Substitutions in a minibinder designed against Protein S100-A4

The target was Protein S100-A4, with the sequence: MAYPLEKALDVMVSTFHKYSGKEGDKFKLNKSELKELLTRELPSFLGKRTDETAFQKLMSNLDCNKDNEVDFQEYCVFLSCIAMMCNEFFEGFPDKQPRKK

The starting design was an 88-residue minibinder: SISRFKAMVRTIKKAKSRRIKMIMLSILAFPIANAALEMPPKIQRLLRRVQRKADRIADRIENGTISDEEAEELLDEIEEELEEIENQ

A model of the two together, with the target as the first chain:
């Protein structure tokens, strides 16, 4: 039985390959593969409908090397950004107990 | 809900790199656009305005026409606008 955090990492990696393996360079996400990934895998966070302008901007900002594809490293940065944005909700409650040695 | 968007803006303000801020601003646009589809026309217009302001900040970060101080001020304005929308 896998530990939950290890399972989450496995899901992150396998999700990338599920969509990147469909056409073209099988180790990068093209525009249509990324759009499908967002729509099918992140609808609760990003919404079920993909705003085309928002998607074009996101694609442009993730694509550091300007090859119109998203590699695995850029995908990991994207997921990290989402996680950080979700975490702020918990940090908005400052009545945490003081830490002790 | 609107409180979620305010929390996201606070995260963007705290990001340590301009590239991370730019990516987060791009991400923020998605849930705002989807939430606007479910809102009355007045609220929808206000949320679209917030979306456009966020996009402009990201564009100015990308092309180097904004300082860190200016970005912080504009993100503060977006947070205030979201507060006003929440109080509608």
């Amino acid at each position: 039985m896998a530990y939950p955090l290890e399972k989450a990492l496995d899901v992150m990696v396998s999700t990338f390959h599920k969509y990147s393996g469909k056409e073209g360079d099988k180790f990068k996400l093209n525009k249509s593969e990324l759009k499908e990934l967002l729509t099918r895998e992140l609808p609760s966070f990003l919404g079920k409908r993909t705003d085309e302008t928002a998607f074009q901007k996101l694609m442009s900002n993730l694509d550091c090397n300007k090859d119109n594809e998203v590699d695995f490293q850029e995908y990991c940065v994207f997921l990290s950004c989402i996680a950080m944005m979700c975490n702020e909700f918990f940090e908005g409650f400052p009545d945490k107990q003081p830490r002790k040695k | 809900s609107i409180s979620r968007f305010k929390a996201m803006v606070r995260t963007i303000k705290k990001a340590k790199s301009r590239r991370i801020k730019m990516i987060m601003l791009s991400i923020l646009a998605f849930p705002i656009a989807n939430a606007a589809l479910e809102m009355p026309p007045k609220i929808q217009r206000l949320l679209r305005r917030v979306q456009r302001k966020a996009d402009r900040i990201a564009d100015r970060i990308e092309n180097g026409t904004i300082s860190d101080e200016e970005a912080e001020e504009l993100l503060d304005e977006i947070e205030e606008e979201l507060e006003e929308i929440e109080n509608q």

All structures and binding effects described here were predicted by computation, and none was measured.

Round 1 introduced S26->A and I27->Q into binder helix 2 and gave a large predicted loss in binding. I27 had rested among target F45, F78, I82 and M85. Glutamine hydrogen-bonded to the F78 backbone but lost I82, while A26 gave up the serine's hydrogen bond to target N61. A polar amide in such hydrophobic surroundings was probably costly, although the two effects were not separated. The starting design remained the parent.

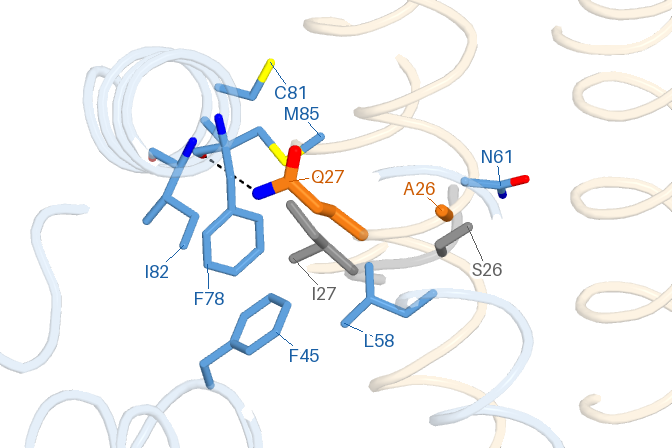
Binder substitutions S26->A and I27->Q, with old side chains in gray, new ones in orange, and target residues including F45, N61, F78, I82 and M85 in blue. Throughout, dashed lines are the polar contacts of just the one model drawn; the text goes by what most predictions agree on, which may be fewer bonds.

In round 2, L37->E in helix 2 and E62->L in helix 3 left computed binding about the same. Binder position 37 exchanged packing against target R49 for a salt bridge with it, and position 62 still only grazed target N61. Elsewhere, binder K14 lost its salt bridge to target E91. Neither substitution was kept.

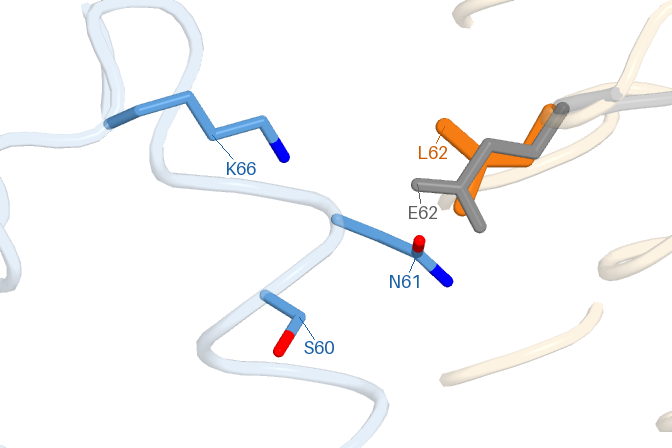
Binder E62->L beside target S60, N61 and K66.

Round 3 placed R48->P and D59->H in helix 3, and computed binding went down. The salt bridges from binder R48 to target D51 and from binder D59 to target K57 both disappeared. Lost charge pairing may have been responsible, as may proline's tendency to disrupt helices. The parent was retained.

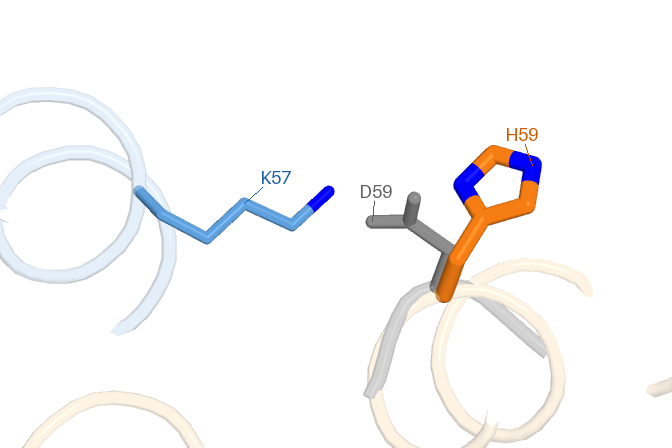
Binder D59->H with target K57.

Round 4 paired A7->G in helix 1 with L37->R in helix 2, with no clear change in predicted binding. Glycine lacked the methyl group that had lain against target E88 and F89, while R37 traded packing with target R49 for a salt bridge to D51. These effects may have been small or may have cancelled, and the pair was dropped.

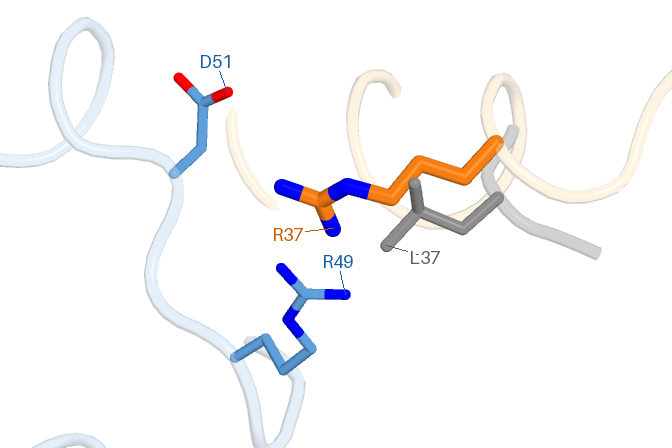
Binder L37->R near target R49 and D51.

With F30->I in helix 2 and Q51->V in helix 3, the round 5 design was predicted to bind about as well as the parent. Isoleucine preserved the ring's contacts with target L46, A54 and L58 but did not reach L38 or F55. Binder Q51 had only brushed the target, and valine made no lasting contact. Neither was adopted.

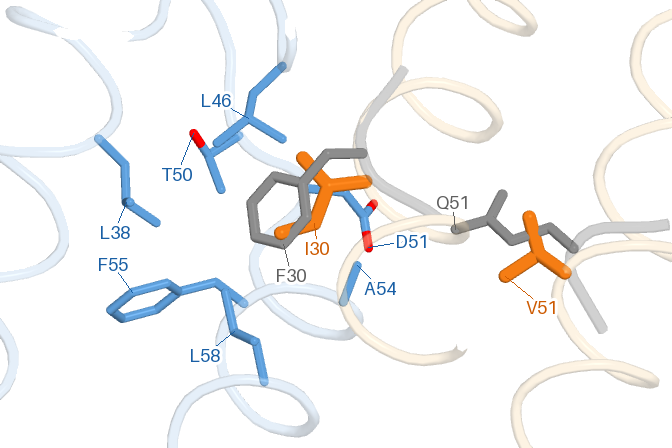
Binder F30->I and Q51->V with target residues including L38, L46, D51, A54, F55 and L58.

Round 6 combined F30->I with N34->Q, also in helix 2, and computed binding stayed level. I30 lay against target L46, T50, A54 and L58. The longer Q34 lost the asparagine's hydrogen bonds to the backbone of target L46 and R49, suggesting that these were dispensable here. The parent was unchanged.

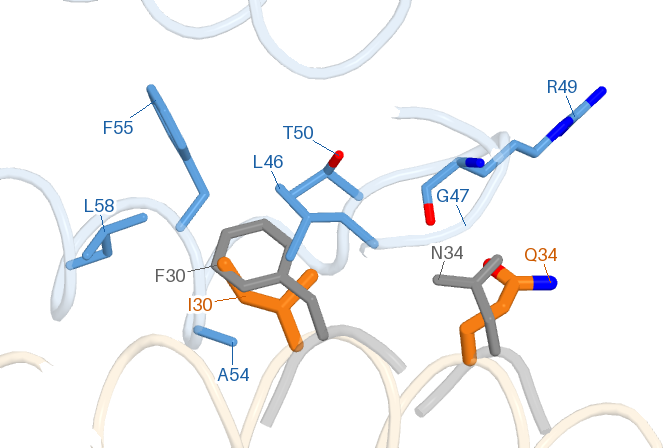
Binder F30->I and N34->Q with target residues including L46, G47, R49, T50, A54 and L58.

Round 7 introduced R4->M in helix 1 and E62->K in helix 3, giving a predicted gain. Both original residues had made only glancing contact. M4 now settled against target F89, and K62 hydrogen-bonded to target S60 and N61. Methionine plausibly suited its aromatic neighbour, and lysine supplied a hydrogen-bond donor that glutamate lacked, but neither could be credited alone. Both entered the parent.

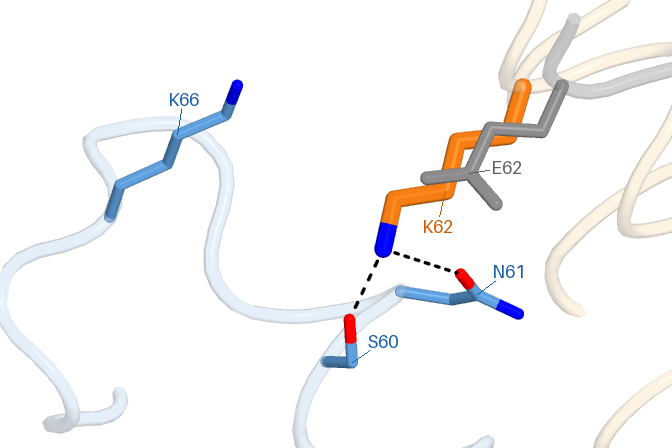
Binder E62->K beside target S60, N61 and K66.

The round 8 design, carrying R19->V and N34->V in helix 2, was predicted to bind more weakly. R19 had hydrogen-bonded to the backbone of target L62 and touched C64, while N34 had bonded to the backbone of target L46. Valine side chains could make neither bond. Since N34->Q had been tolerated, the cost may have arisen at position 19 or from valine's poor fit to helices. Both were discarded.

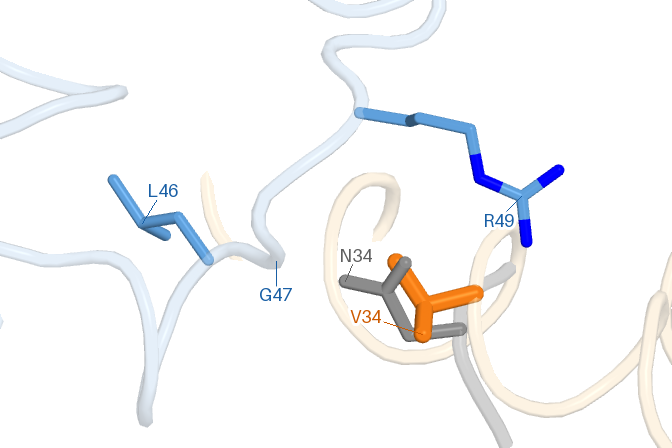
Binder N34->V near target L46, G47 and R49.

In round 9, I20->F and S26->Q in helix 2 produced a predicted loss. F20 extended the isoleucine's contact with target C81 to V77 and M84. Q26 lay along target K57, L58 and N61 but, like alanine earlier, lost the hydrogen bond to N61. That missing bond, or crowding by the larger side chains, may have outweighed the added packing. The parent was retained.

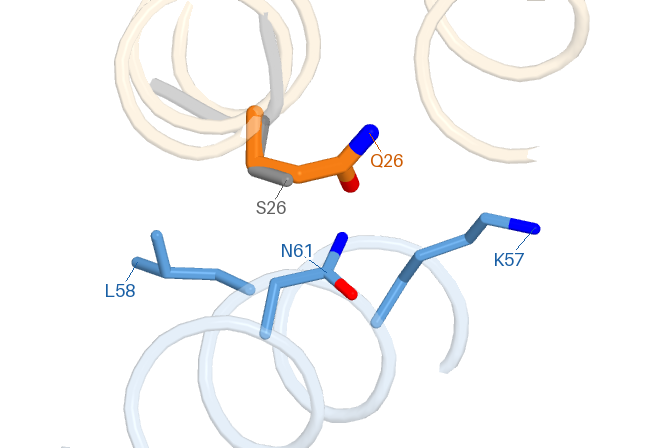
Binder S26->Q with target K57, L58 and N61.

Round 10 made T11->A in helix 1 and F30->Y in helix 2, and computed binding went up. A11 touched target M85 and E88, where threonine had touched M84 and M85, and neighbouring binder R10 gained packing and a backbone hydrogen bond with target E88. Y30 kept the phenylalanine's contacts with target L46, A54, F55 and L58. The smaller alanine may have let helix 1 sit closer, although its contribution was not isolated. Both were carried forward.

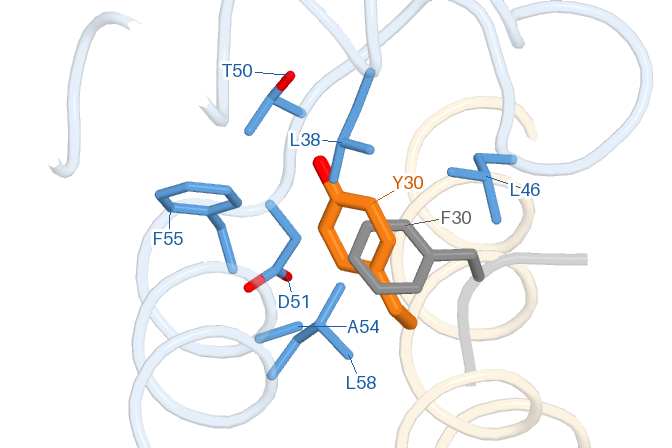
Binder F30->Y among target residues including L46, A54, F55 and L58.

Round 11 tested R48->K and D55->H in helix 3, with little effect on predicted binding. K48 lost the arginine's salt bridge to target D51, whereas H55 rested on target A54 and K57, the latter of which aspartate had only skimmed. The new packing may have offset the lost bridge. Neither substitution was kept.

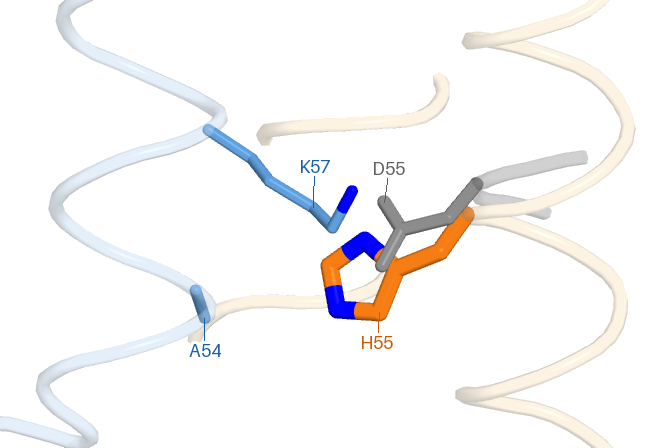
Binder D55->H beside target A54 and K57.

In round 12, A11->S in helix 1 and Y30->L in helix 2 left computed binding essentially unchanged. Serine preserved contact with target M85 and E88 and added a hydrogen bond to the M84 backbone, while binder R10 lost its bond to the target E88 backbone. Leucine held on to target L46, A54 and F55 but not L58. A small residue at 11 and an aliphatic one at 30 appeared acceptable together, but the parent stood.

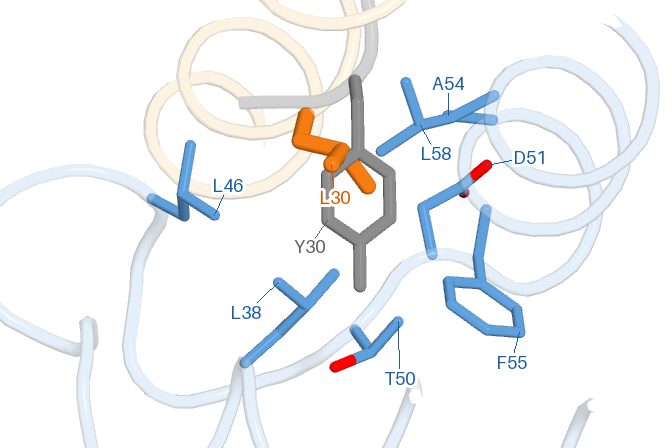
Binder Y30->L among target residues including L46, A54, F55 and L58.

Round 13 brought R10->G and A11->Q into helix 1, and the design was predicted to bind more weakly. Glycine removed the arginine's salt bridge, hydrogen bond and packing with target E88. Q11 touched target M84 and M85 rather than M85 and E88, and binder K14 lost its bridge to target E91. A looser hold on this acidic patch was a likely cause, perhaps compounded by glycine's flexibility. The pair was dropped.

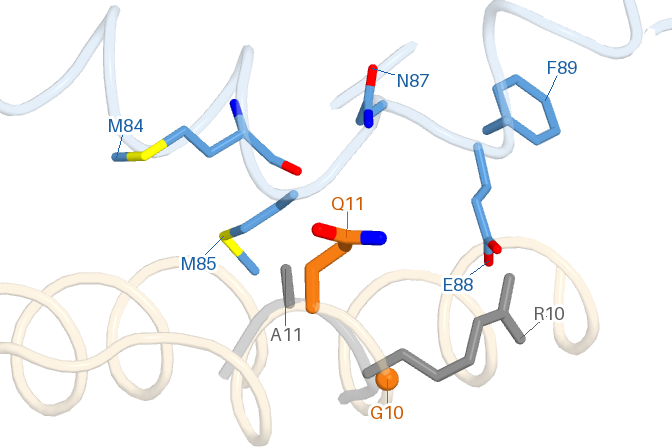
Binder R10->G and A11->Q with target M84, M85, N87, E88 and F89.

With S3->N in helix 1 and P31->A in helix 2, the round 14 design was predicted to bind more tightly. The substituted residues' contacts did not explain this: position 3 still only grazed target F89, and A31 touched target L46 less than proline had. Elsewhere, binder Y30 gained target L38 and T50, and binder E38 formed a salt bridge with target R49. Removing proline may have regularized helix 2, though this was not tested alone. Both substitutions joined the parent.

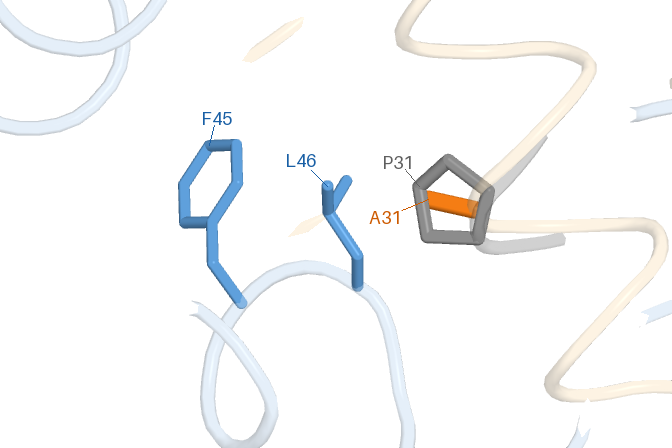
Binder P31->A near target F45 and L46.

Round 15 combined K14->Y in helix 1 with R19->W in helix 2, and computed binding held steady. Y14 stayed against target E88 but lost the salt bridges to E88 and E91. Binder R19 had by then become peripheral, and tryptophan added packing with target C64, possibly in compensation. Neither was adopted.

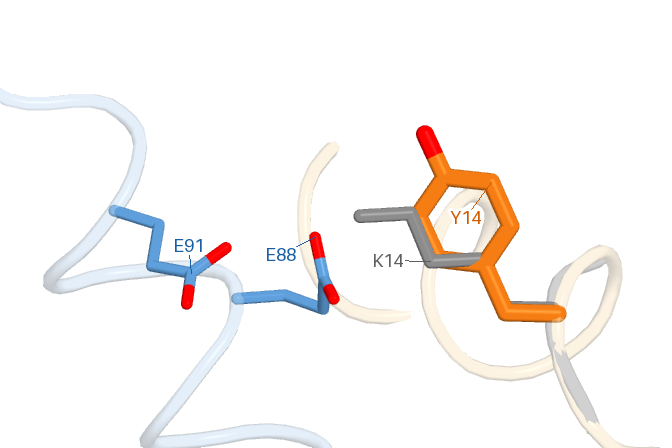
Binder K14->Y beside target E88 and E91.

In round 16, K14->R in helix 1 and Y30->L in helix 2 gave neither a clear predicted gain nor a loss. Arginine conserved the positive charge and the bridges to target E88 and E91. Leucine retained target A54 and F55 but lost L38, L46, T50 and L58, again suggesting that the ring's full reach was not essential. The parent was retained.

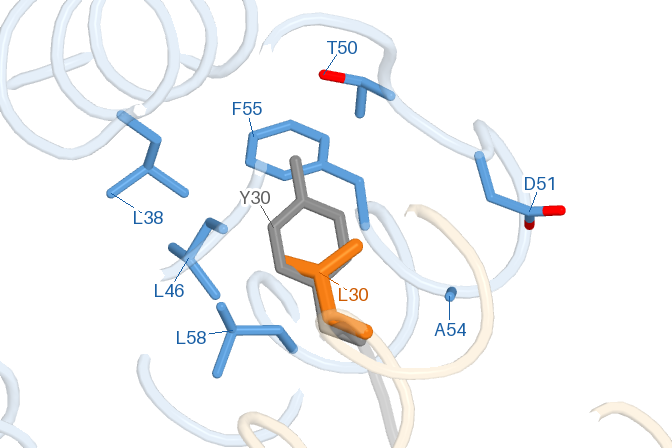
Binder Y30->L with target residues including L38, L46, T50, A54, F55 and L58.

Round 17 introduced I20->M and E38->A in helix 2, leaving predicted binding much as before. Hydrophobic contact at binder position 20 moved from target C81 to M84. Alanine gave up the glutamate's packing and salt bridge with target R49, so that pairing seemed dispensable in this combination. Neither substitution was kept.

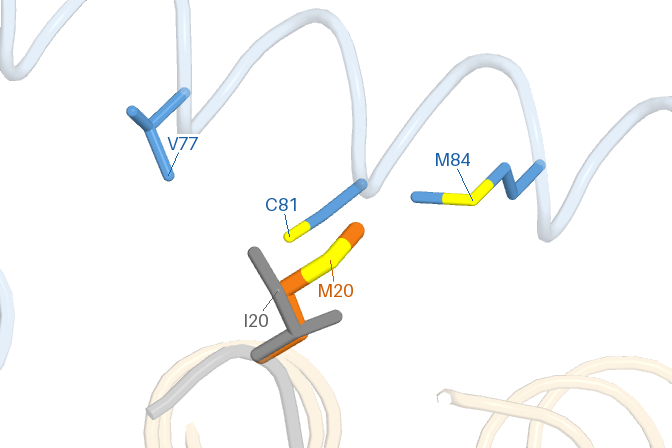
Binder I20->M near target V77, C81 and M84.

The best design came from round 14 and showed a large predicted gain over the start, with a confidently modelled interface. It carried S3->N, R4->M, T11->A, F30->Y, P31->A and E62->K, giving the sequence: SINMFKAMVRAIKKAKSRRIKMIMLSILAYAIANAALEMPPKIQRLLRRVQRKADRIADRIKNGTISDEEAEELLDEIEEELEEIENQ

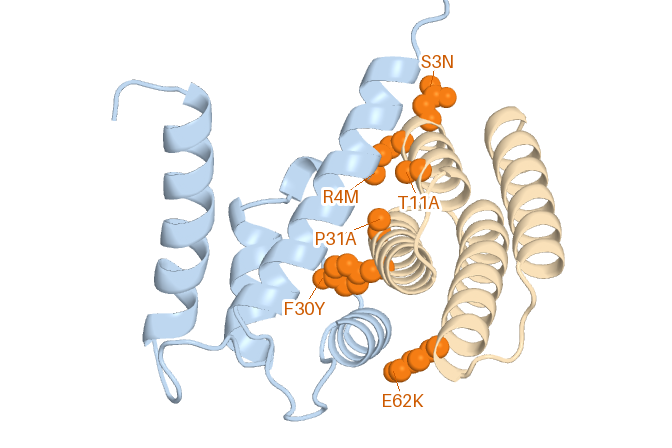
The whole final complex, with the target in pale blue, the binder in pale orange and side chains that differ from the start as orange spheres.

Because substitutions came in pairs, preferences at single positions remained inferences. Overall, the predictions favored a hydrophobic core in which binder M8, I20, I23, M24 and I27 covered target F45, F78, C81, I82, M84 and M85. Binder position 30 suited an aromatic or aliphatic side chain facing target L46, A54, F55 and L58. Helix 1 fared best with methionine at 4, a small residue at 11 and arginine at 10 against target E88. The favored polar contacts ran from binder S26 and K62 to target N61, with binder R48 and D59 paired to target D51 and K57, and alanine was favored over proline at 31. Binder positions 14, 37 and 38 were more permissive. The predictions argued against a polar residue at 27, losing the serine hydrogen bond at 26, glycine at 10 with a larger residue at 11, valines at 19 and 34, and proline at 48 together with loss of the acid at 59.